# Side-chain edits in a minibinder directed at a Sphingomonas histidine kinase

## Sequences and site

The target is a histidine kinase from Sphingomonas, possibly represented here by a single domain: MKPSLDEEIVVLAIADRALRSIWSARLGLAGEIMMIVDNFDDAALDAGMRESATLITDTGAPRLPPSERVVAIRQRGWCNGVILFVCKPHPDIDDPRCAIVLRDSETERVVALLKRWRAQMVSV

The starting design is a 68-residue minibinder: PISKRYKEVFKMNIKSRISELKNLLKEFIEAVKKGDPKKAKKVFSYIKDTLNEMIVLIISFIKRLKNQ

A model of the two together, with the target as the first chain:
Amino acid sequence: MKPSLDEEIVVLAIADRALRSIWSARLGLAGEIMMIVDNFDDAALDAGMRESATLITDTGAPRLPPSERVVAIRQRGWCNGVILFVCKPHPDIDDPRCAIVLRDSETERVVALLKRWRAQMVSV
Amino acid sequence: PISKRYKEVFKMNIKSRISELKNLLKEFIEAVKKGDPKKAKKVFSYIKDTLNEMIVLIISFIKRLKNQ
Repeated sequence: MKPSLDEEIVVLAIADRALRSIWSARLGLAGEIMMIVDNFDDAALDAGMRESATLITDTGAPRLPPSERVVAIRQRGWCNGVILFVCKPHPDIDDPRCAIVLRDSETERVVALLKRWRAQMVSV
Repeated sequence: PISKRYKEVFKMNIKSRISELKNLLKEFIEAVKKGDPKKAKKVFSYIKDTLNEMIVLIISFIKRLKNQ
């Protein structure tokens, strides 16, 4: 029997250092448990972390469209929530646990998504 | 009580942030020695960001200790 303690972690893989600092503060104030890394491919991120944690990452990635970047992220073992920061508006994608978020203007949406996704895991 | 996993994540985060600060301090000293004020200012900004991340991690850890 696994303990009932919630060990869900939010992984911040944000290359823009100012953005990372702001979001570490916002998530800390929201009470989230976070791990800060430079890249979502960091060797410290084992498969168990990738399967259970929510990933927050920015647009510093390759030139791929956001939908293709999410596919690549999923292929790297990120099976839970994914929040991808972008600089320009982008249509929603067809993934219920993935959100494409404007990095500079949708600040409250991130915390709301984390709360909603966590509640969905408990109530299912 | 604070879980073992949270304690381990906290320790790993702090270790990582200290290692980053060491690297940034080396870059800052090098920029000052070379007389490159633009780079020195940029690196100093990164040092401040890393310190803020550490402060947030520590405050969050202390809050969880108080809530047990």

The site on the target combines a helical face (Arg17, Ala18, Arg20, Ser21, Ser24, Ala25 and Gly28) with a largely hydrophobic strand surface (Ile9 and Ile33 to Ile36), bordered by loop residues that include Gly31 and Asp38. The binder's first helix lies mainly along the strands, while its second runs along the helical face and reaches the strands too. Both chains have an arginine at position 17.

All structures and binding effects described here come from calculation, and none has been measured. Each mutant is made from and compared with the template, the best design up to that point.

## p.Arg17Glu

Predicted affinity is lower with p.Arg17Glu. In the template, this arginine of the binder's first helix rests against target Ile36 and lies close to the like charge of target Arg20. Glutamate might be expected to relieve that repulsion, but the mutant cannot be placed reliably on the target, so its contacts offer no explanation.

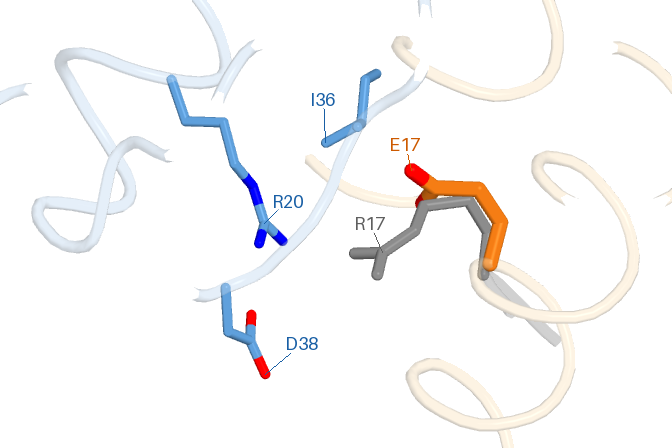
The p.Arg17Glu edit beside target Arg20, Ile36 and Asp38, with the old side chain in gray, the new one in orange and target residues in blue. In every panel, a dashed line is a polar contact in that particular model; the discussion ignores those that don't recur across predictions.

## p.Arg17Asp

The calculation is indifferent to p.Arg17Asp. The shorter acid forms a salt bridge with target Arg20 but gives up the contact with target Ile36, and binder Glu53 no longer lies snugly against target Arg20. Gains and losses may cancel. Neither acid improves on arginine, so the nearby like charge is a poor guide to this position.

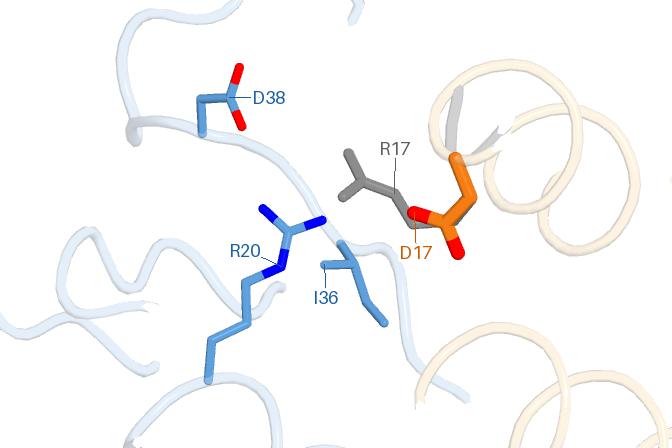
The p.Arg17Asp edit with target Arg20, Ile36 and Asp38.

## p.Asn52Gln

With p.Asn52Gln, predicted affinity is essentially unchanged. Asn52, in the binder's second helix, only grazes target Ser21. The longer glutamine also reaches target Ala25, but just as lightly, which suggests a position at the margin of the interface.

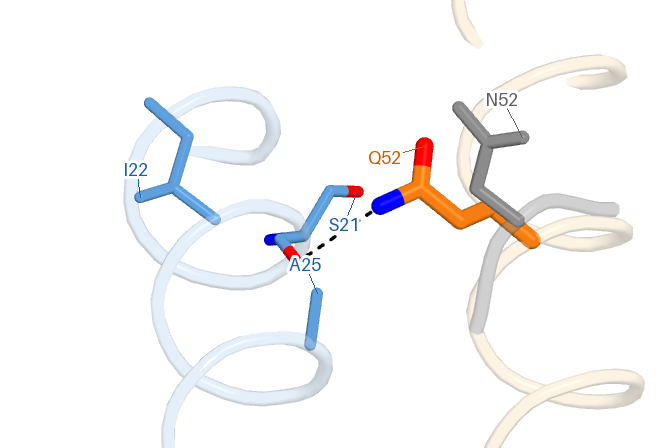
The p.Asn52Gln edit with target Ser21, Ile22 and Ala25.

## p.Asn52Phe

The p.Asn52Phe mutant is neither favored nor disfavored by the calculation. Its ring makes real contact with target Ser21 and Ala25 where asparagine made almost none, and binder Glu53 gains a hydrogen bond to target Ser21. Covering more surface at this margin apparently adds little.

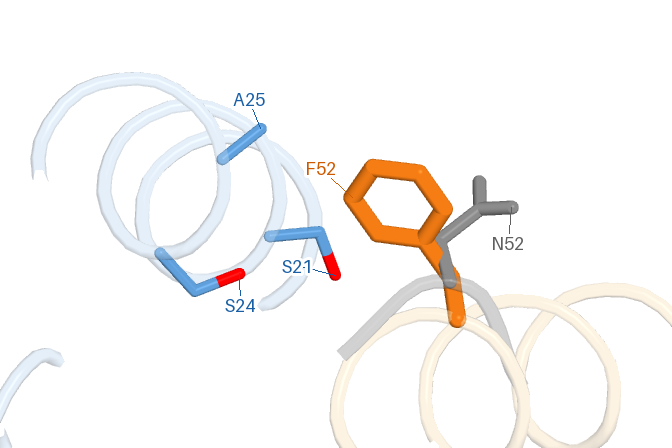
The p.Asn52Phe edit with target Ser21, Ser24 and Ala25.

## p.Tyr6Arg + p.Asp49Phe

Together, p.Tyr6Arg + p.Asp49Phe leave predicted affinity about where it was. In the first helix, arginine keeps the tyrosine's contact with target Ile33, presumably through its aliphatic stem. In the second, phenylalanine extends the aspartate's contact with target Ser21 to target Arg17 and Ala18. Binder Thr50 gains a hydrogen bond to target Arg17, but the two chains' Arg17 side chains now approach each other. The edits could each be neutral or could offset one another.

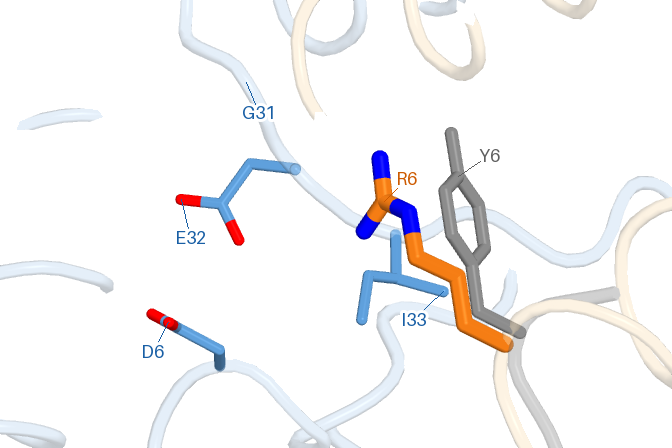
The p.Tyr6Arg edit with target Asp6, Gly31, Glu32 and Ile33.

## p.Glu53Lys + p.Arg64Gln

The calculation disfavors p.Glu53Lys + p.Arg64Gln. Both positions lie in the binder's second helix. In the template, Glu53 touches target Ile36 and forms a salt bridge with target Arg20, while Arg64 lies against target Ile33 and hydrogen-bonds to the backbone of target Gly31. No dependable binding arrangement emerges for the mutant. Lysine beside target Arg20 is a plausible liability, but its effect cannot be separated from that of shortening Arg64.

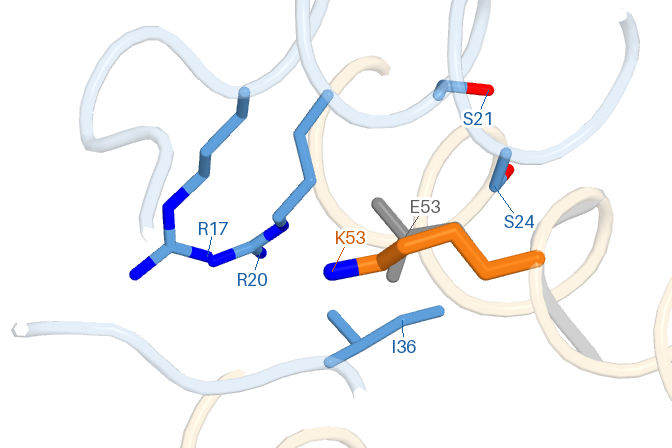
The p.Glu53Lys edit, with the mutant laid onto the template's pose, among target Arg17, Arg20, Ser21, Ser24 and Ile36.

## p.Glu53Val

Predicted affinity is much higher with p.Glu53Val, and this mutant becomes the template. Valine gives up the glutamate's salt bridge and its contact with target Ile36, and instead nestles against Arg20, Ser21 and Ser24 on the target helix. Binder Glu20 now pairs with target Arg20, and binder Arg17 gains a hydrogen bond to the backbone of target Ile36.

A compact nonpolar side chain probably fits between the helices without the cost of burying a charge, while another acid takes over the pairing with the target's arginine. A salt bridge in a model is thus no proof that a residue is the best choice.

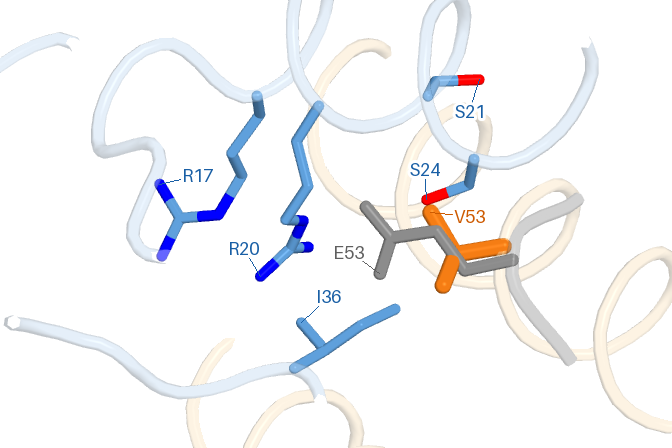
The p.Glu53Val edit with target Arg17, Arg20, Ser21, Ser24 and Ile36.

## p.Tyr46Leu

The p.Tyr46Leu edit is disfavored by the calculation. Like the tyrosine, leucine at this second-helix position lies against target Arg17, but the salt bridge from binder Arg17 to target Asp38 disappears. An aromatic ring may offer the target's arginine a better face to rest on, and so help position this end of the interface.

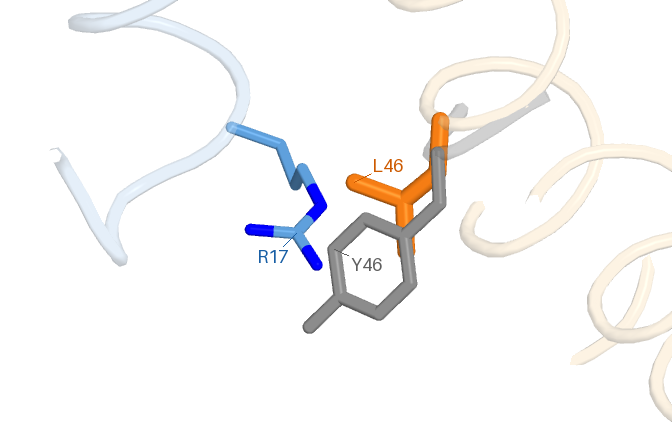
The p.Tyr46Leu edit beside target Arg17.

## p.Leu57Phe

Predicted affinity is far lower for p.Leu57Phe. Leu57 projects from the binder's second helix onto target Ile36, and with phenylalanine there the complex cannot be modelled with confidence. The larger, rigid ring may not fit against the strand, although no contacts are available to confirm this.

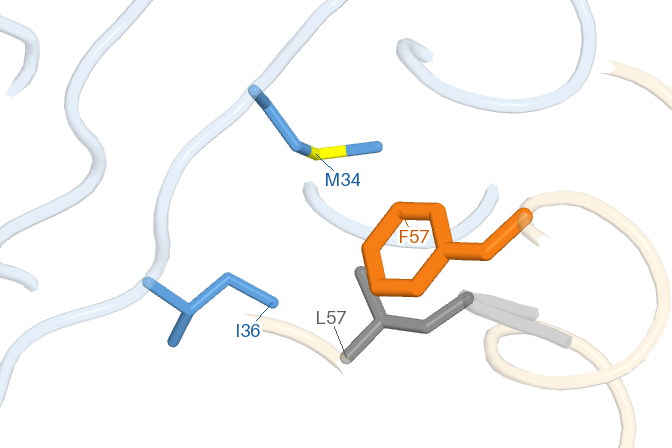
The p.Leu57Phe edit with target Met34 and Ile36.

## p.Glu20Asp

Shortening the acid with p.Glu20Asp lowers predicted affinity. Aspartate in the first helix retains the glutamate's salt bridges to target Arg17 and Arg20, and binder Leu24 comes into contact with target Arg17. However, binder Thr50 loses its hydrogen bond to target Arg20. The shorter reach may draw the arginines into less suitable positions, so length appears to matter as well as charge.

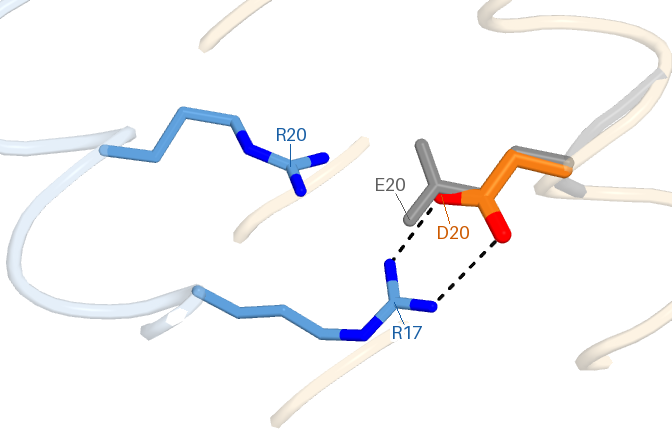
The p.Glu20Asp edit with target Arg17 and Arg20.

## p.Val9Leu + p.Ile29Lys

The calculation favors p.Val9Leu + p.Ile29Lys, and both edits pass into the template. Val9 in the binder's first helix touches target Met35, whereas leucine reaches target Ile9 as well. Binder position 29 has no persistent contact with the target as either isoleucine or lysine, and binder Arg5 loses a hydrogen bond to target Ser52. Fuller coverage of the hydrophobic strands is an attractive explanation, but neither edit is tested alone, and an indirect contribution from the lysine remains possible.

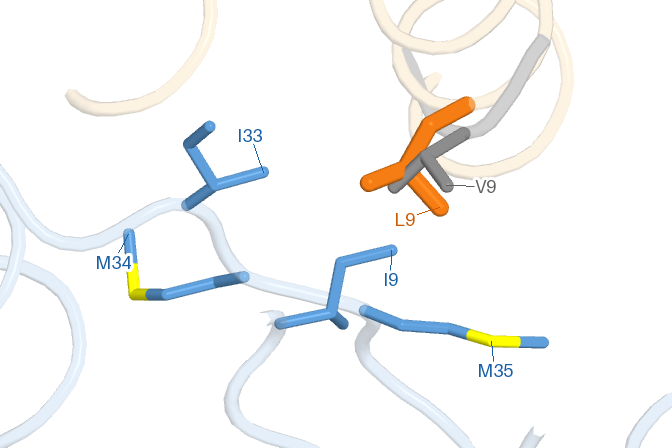
The p.Val9Leu edit with target Ile9, Ile33, Met34 and Met35.

## p.Asp49Asn

The p.Asp49Asn mutant has much lower predicted affinity. In this template, binder Asp49 sits against target Arg17, Ala18 and Ser21 and hydrogen-bonds to the backbone of Ala18. Asparagine keeps only the Ser21 contact, and binder Thr50 and Val53 both lose touch with target Arg20.

The carboxylate may suit the exposed backbone NH groups and positive charge near the start of the target helix better than a neutral amide does. Charge is not necessarily required, however, since phenylalanine was tolerated here in an earlier template, alongside p.Tyr6Arg.

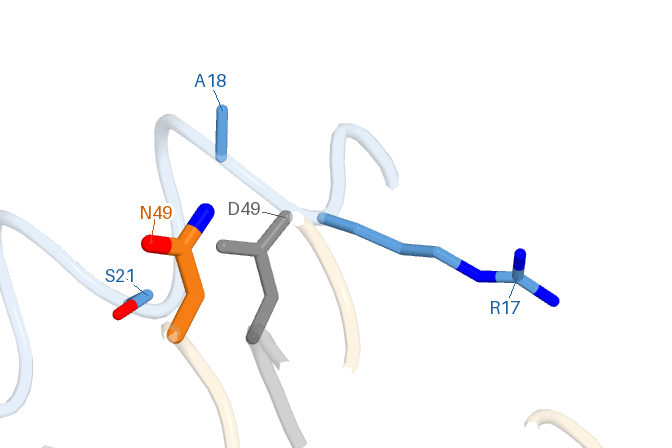
The p.Asp49Asn edit with target Arg17, Ala18 and Ser21.

## p.Leu57Ala

The calculation strongly disfavors p.Leu57Ala. Alanine loses the leucine's contact with target Ile36 and finds no lasting replacement, and the binder adopts a different pose. Since both a smaller and a larger side chain fare poorly, Leu57 probably acts as a closely fitted hydrophobic anchor.

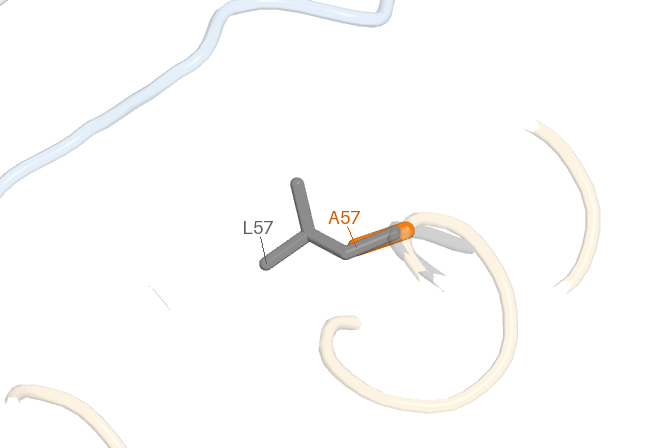
The p.Leu57Ala edit, with the template binder laid onto the new pose and no target residue near enough to be drawn.

## p.Leu57Phe

Introduced into the template that now carries Leu9 and Lys29, p.Leu57Phe gives far lower predicted affinity. The leucine's contact with target Ile36 again gives way to a complex too uncertain to interpret. The intervening edits have not made the ring acceptable.

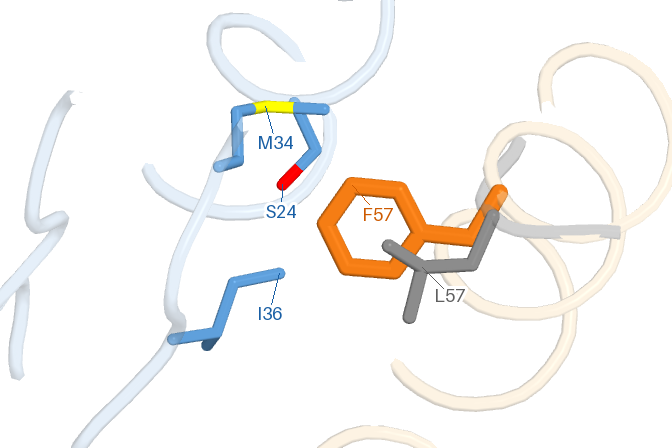
The p.Leu57Phe edit, with the mutant laid onto the template's pose, near target Ser24, Met34 and Ile36.

## p.Ser16Lys + p.Leu57Phe

Predicted affinity is much lower with p.Ser16Lys + p.Leu57Phe. Ser16, in the binder's first helix, has no regular partner on the target, whereas lysine lies along target Met35 and forms a salt bridge with target Asp42. Phenylalanine contacts target Met34 as well as Ile36. Further along the second helix, however, binder Asp49 loses its hold on target Ala18, hydrogen bond included, and binder Val53 parts from target Arg20.

The ring may be levering the helix away from the target. That would agree with the results for p.Leu57Phe alone, while the lysine's own effect remains unknown.

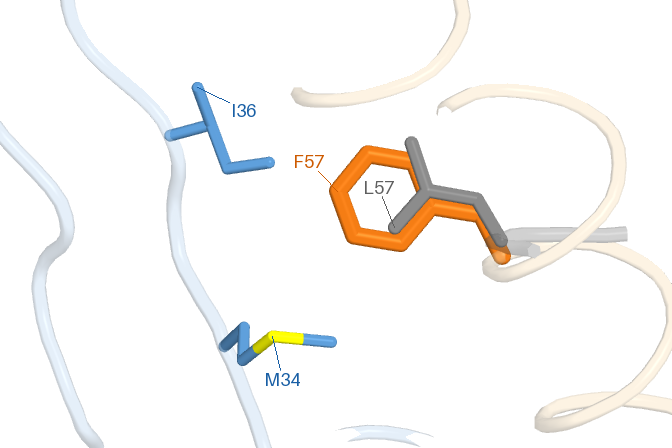
The p.Leu57Phe edit in the double mutant, with target Met34 and Ile36.

## p.Thr50Ala

The p.Thr50Ala edit is disfavored by the calculation. The threonine, in the binder's second helix, hydrogen-bonds to target Arg20, whereas alanine has no hydroxyl and makes no sustained contact. The same bond is lost with p.Glu20Asp and p.Asp49Asn, which supports the inference that it helps hold the target's arginine in place.

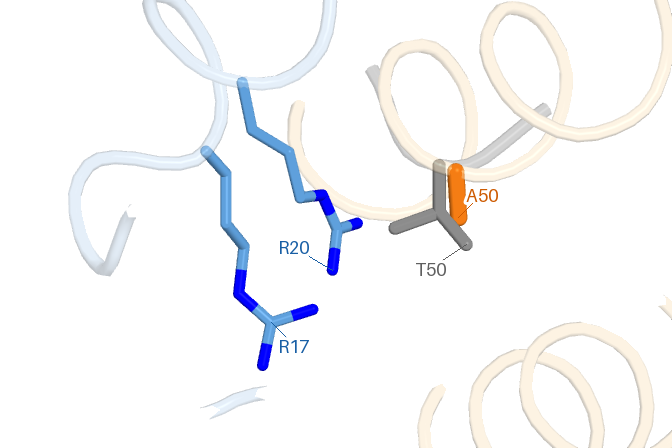
The p.Thr50Ala edit with target Arg17 and Arg20.

## p.Arg64Gln

On its own, p.Arg64Gln lowers predicted affinity. Arg64, near the end of the binder's second helix, lies against target Ile33, and glutamine does not maintain that contact. A new salt bridge between binder Arg5 and target Asp6 does not make up the difference. The arginine's long stem probably covers the isoleucine, and its loss may also have contributed to the result for p.Glu53Lys + p.Arg64Gln.

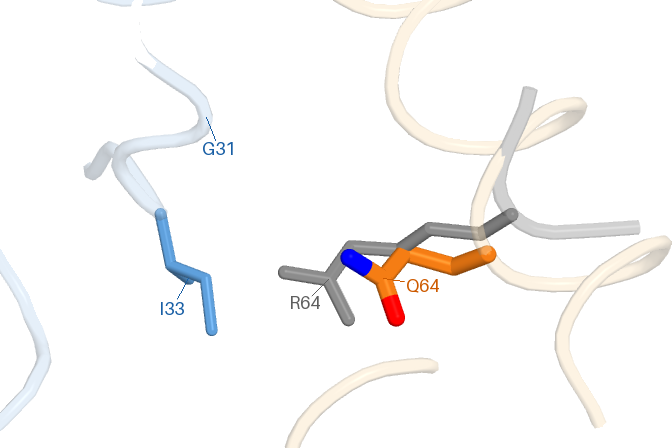
The p.Arg64Gln edit with target Gly31 and Ile33.

## The resulting design

The best design overall carries p.Val9Leu + p.Ile29Lys + p.Glu53Val. Its interface is modelled with confidence, and its predicted affinity is much higher than that of the starting design.

Its sequence is: PISKRYKELFKMNIKSRISELKNLLKEFKEAVKKGDPKKAKKVFSYIKDTLNVMIVLIISFIKRLKNQ

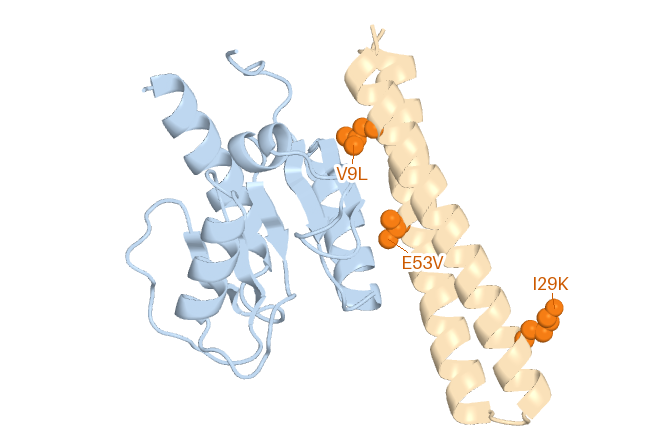
The final complex, with the target in pale blue, the binder in pale orange and the side chains that differ from the start as orange spheres.

## What the target wants from a binder

The predictions favor closely fitted aliphatic side chains at the center of the interface: valine at binder position 53 against the target helix, and leucine at 57 against target Ile36. On the strand surface, binder Leu9 (favored together with Lys29) and Met12 cover target Met35, the long Arg64 covers target Ile33, and binder Asn13, which was not varied, hydrogen-bonds to the strand backbone.

Around target Arg17 and Arg20, the predictions favor a precise arrangement of binder residues, with glutamate at 20, tyrosine at 46, aspartate at 49 and threonine at 50. Binder position 52 tolerates both an amide and an aromatic ring without predicted gain.

The calculations argue against enlarging or truncating binder Leu57, leaving a charge at 53, reversing the charge at 17 with glutamate, and trimming the side chains at 20, 46, 50 or 64. Even the seemingly conservative exchange of binder Asp49 for asparagine is strongly disfavored. Added contacts do not by themselves raise predicted affinity, and the favored designs are those that keep the second helix seated against both the target's helix and its strands.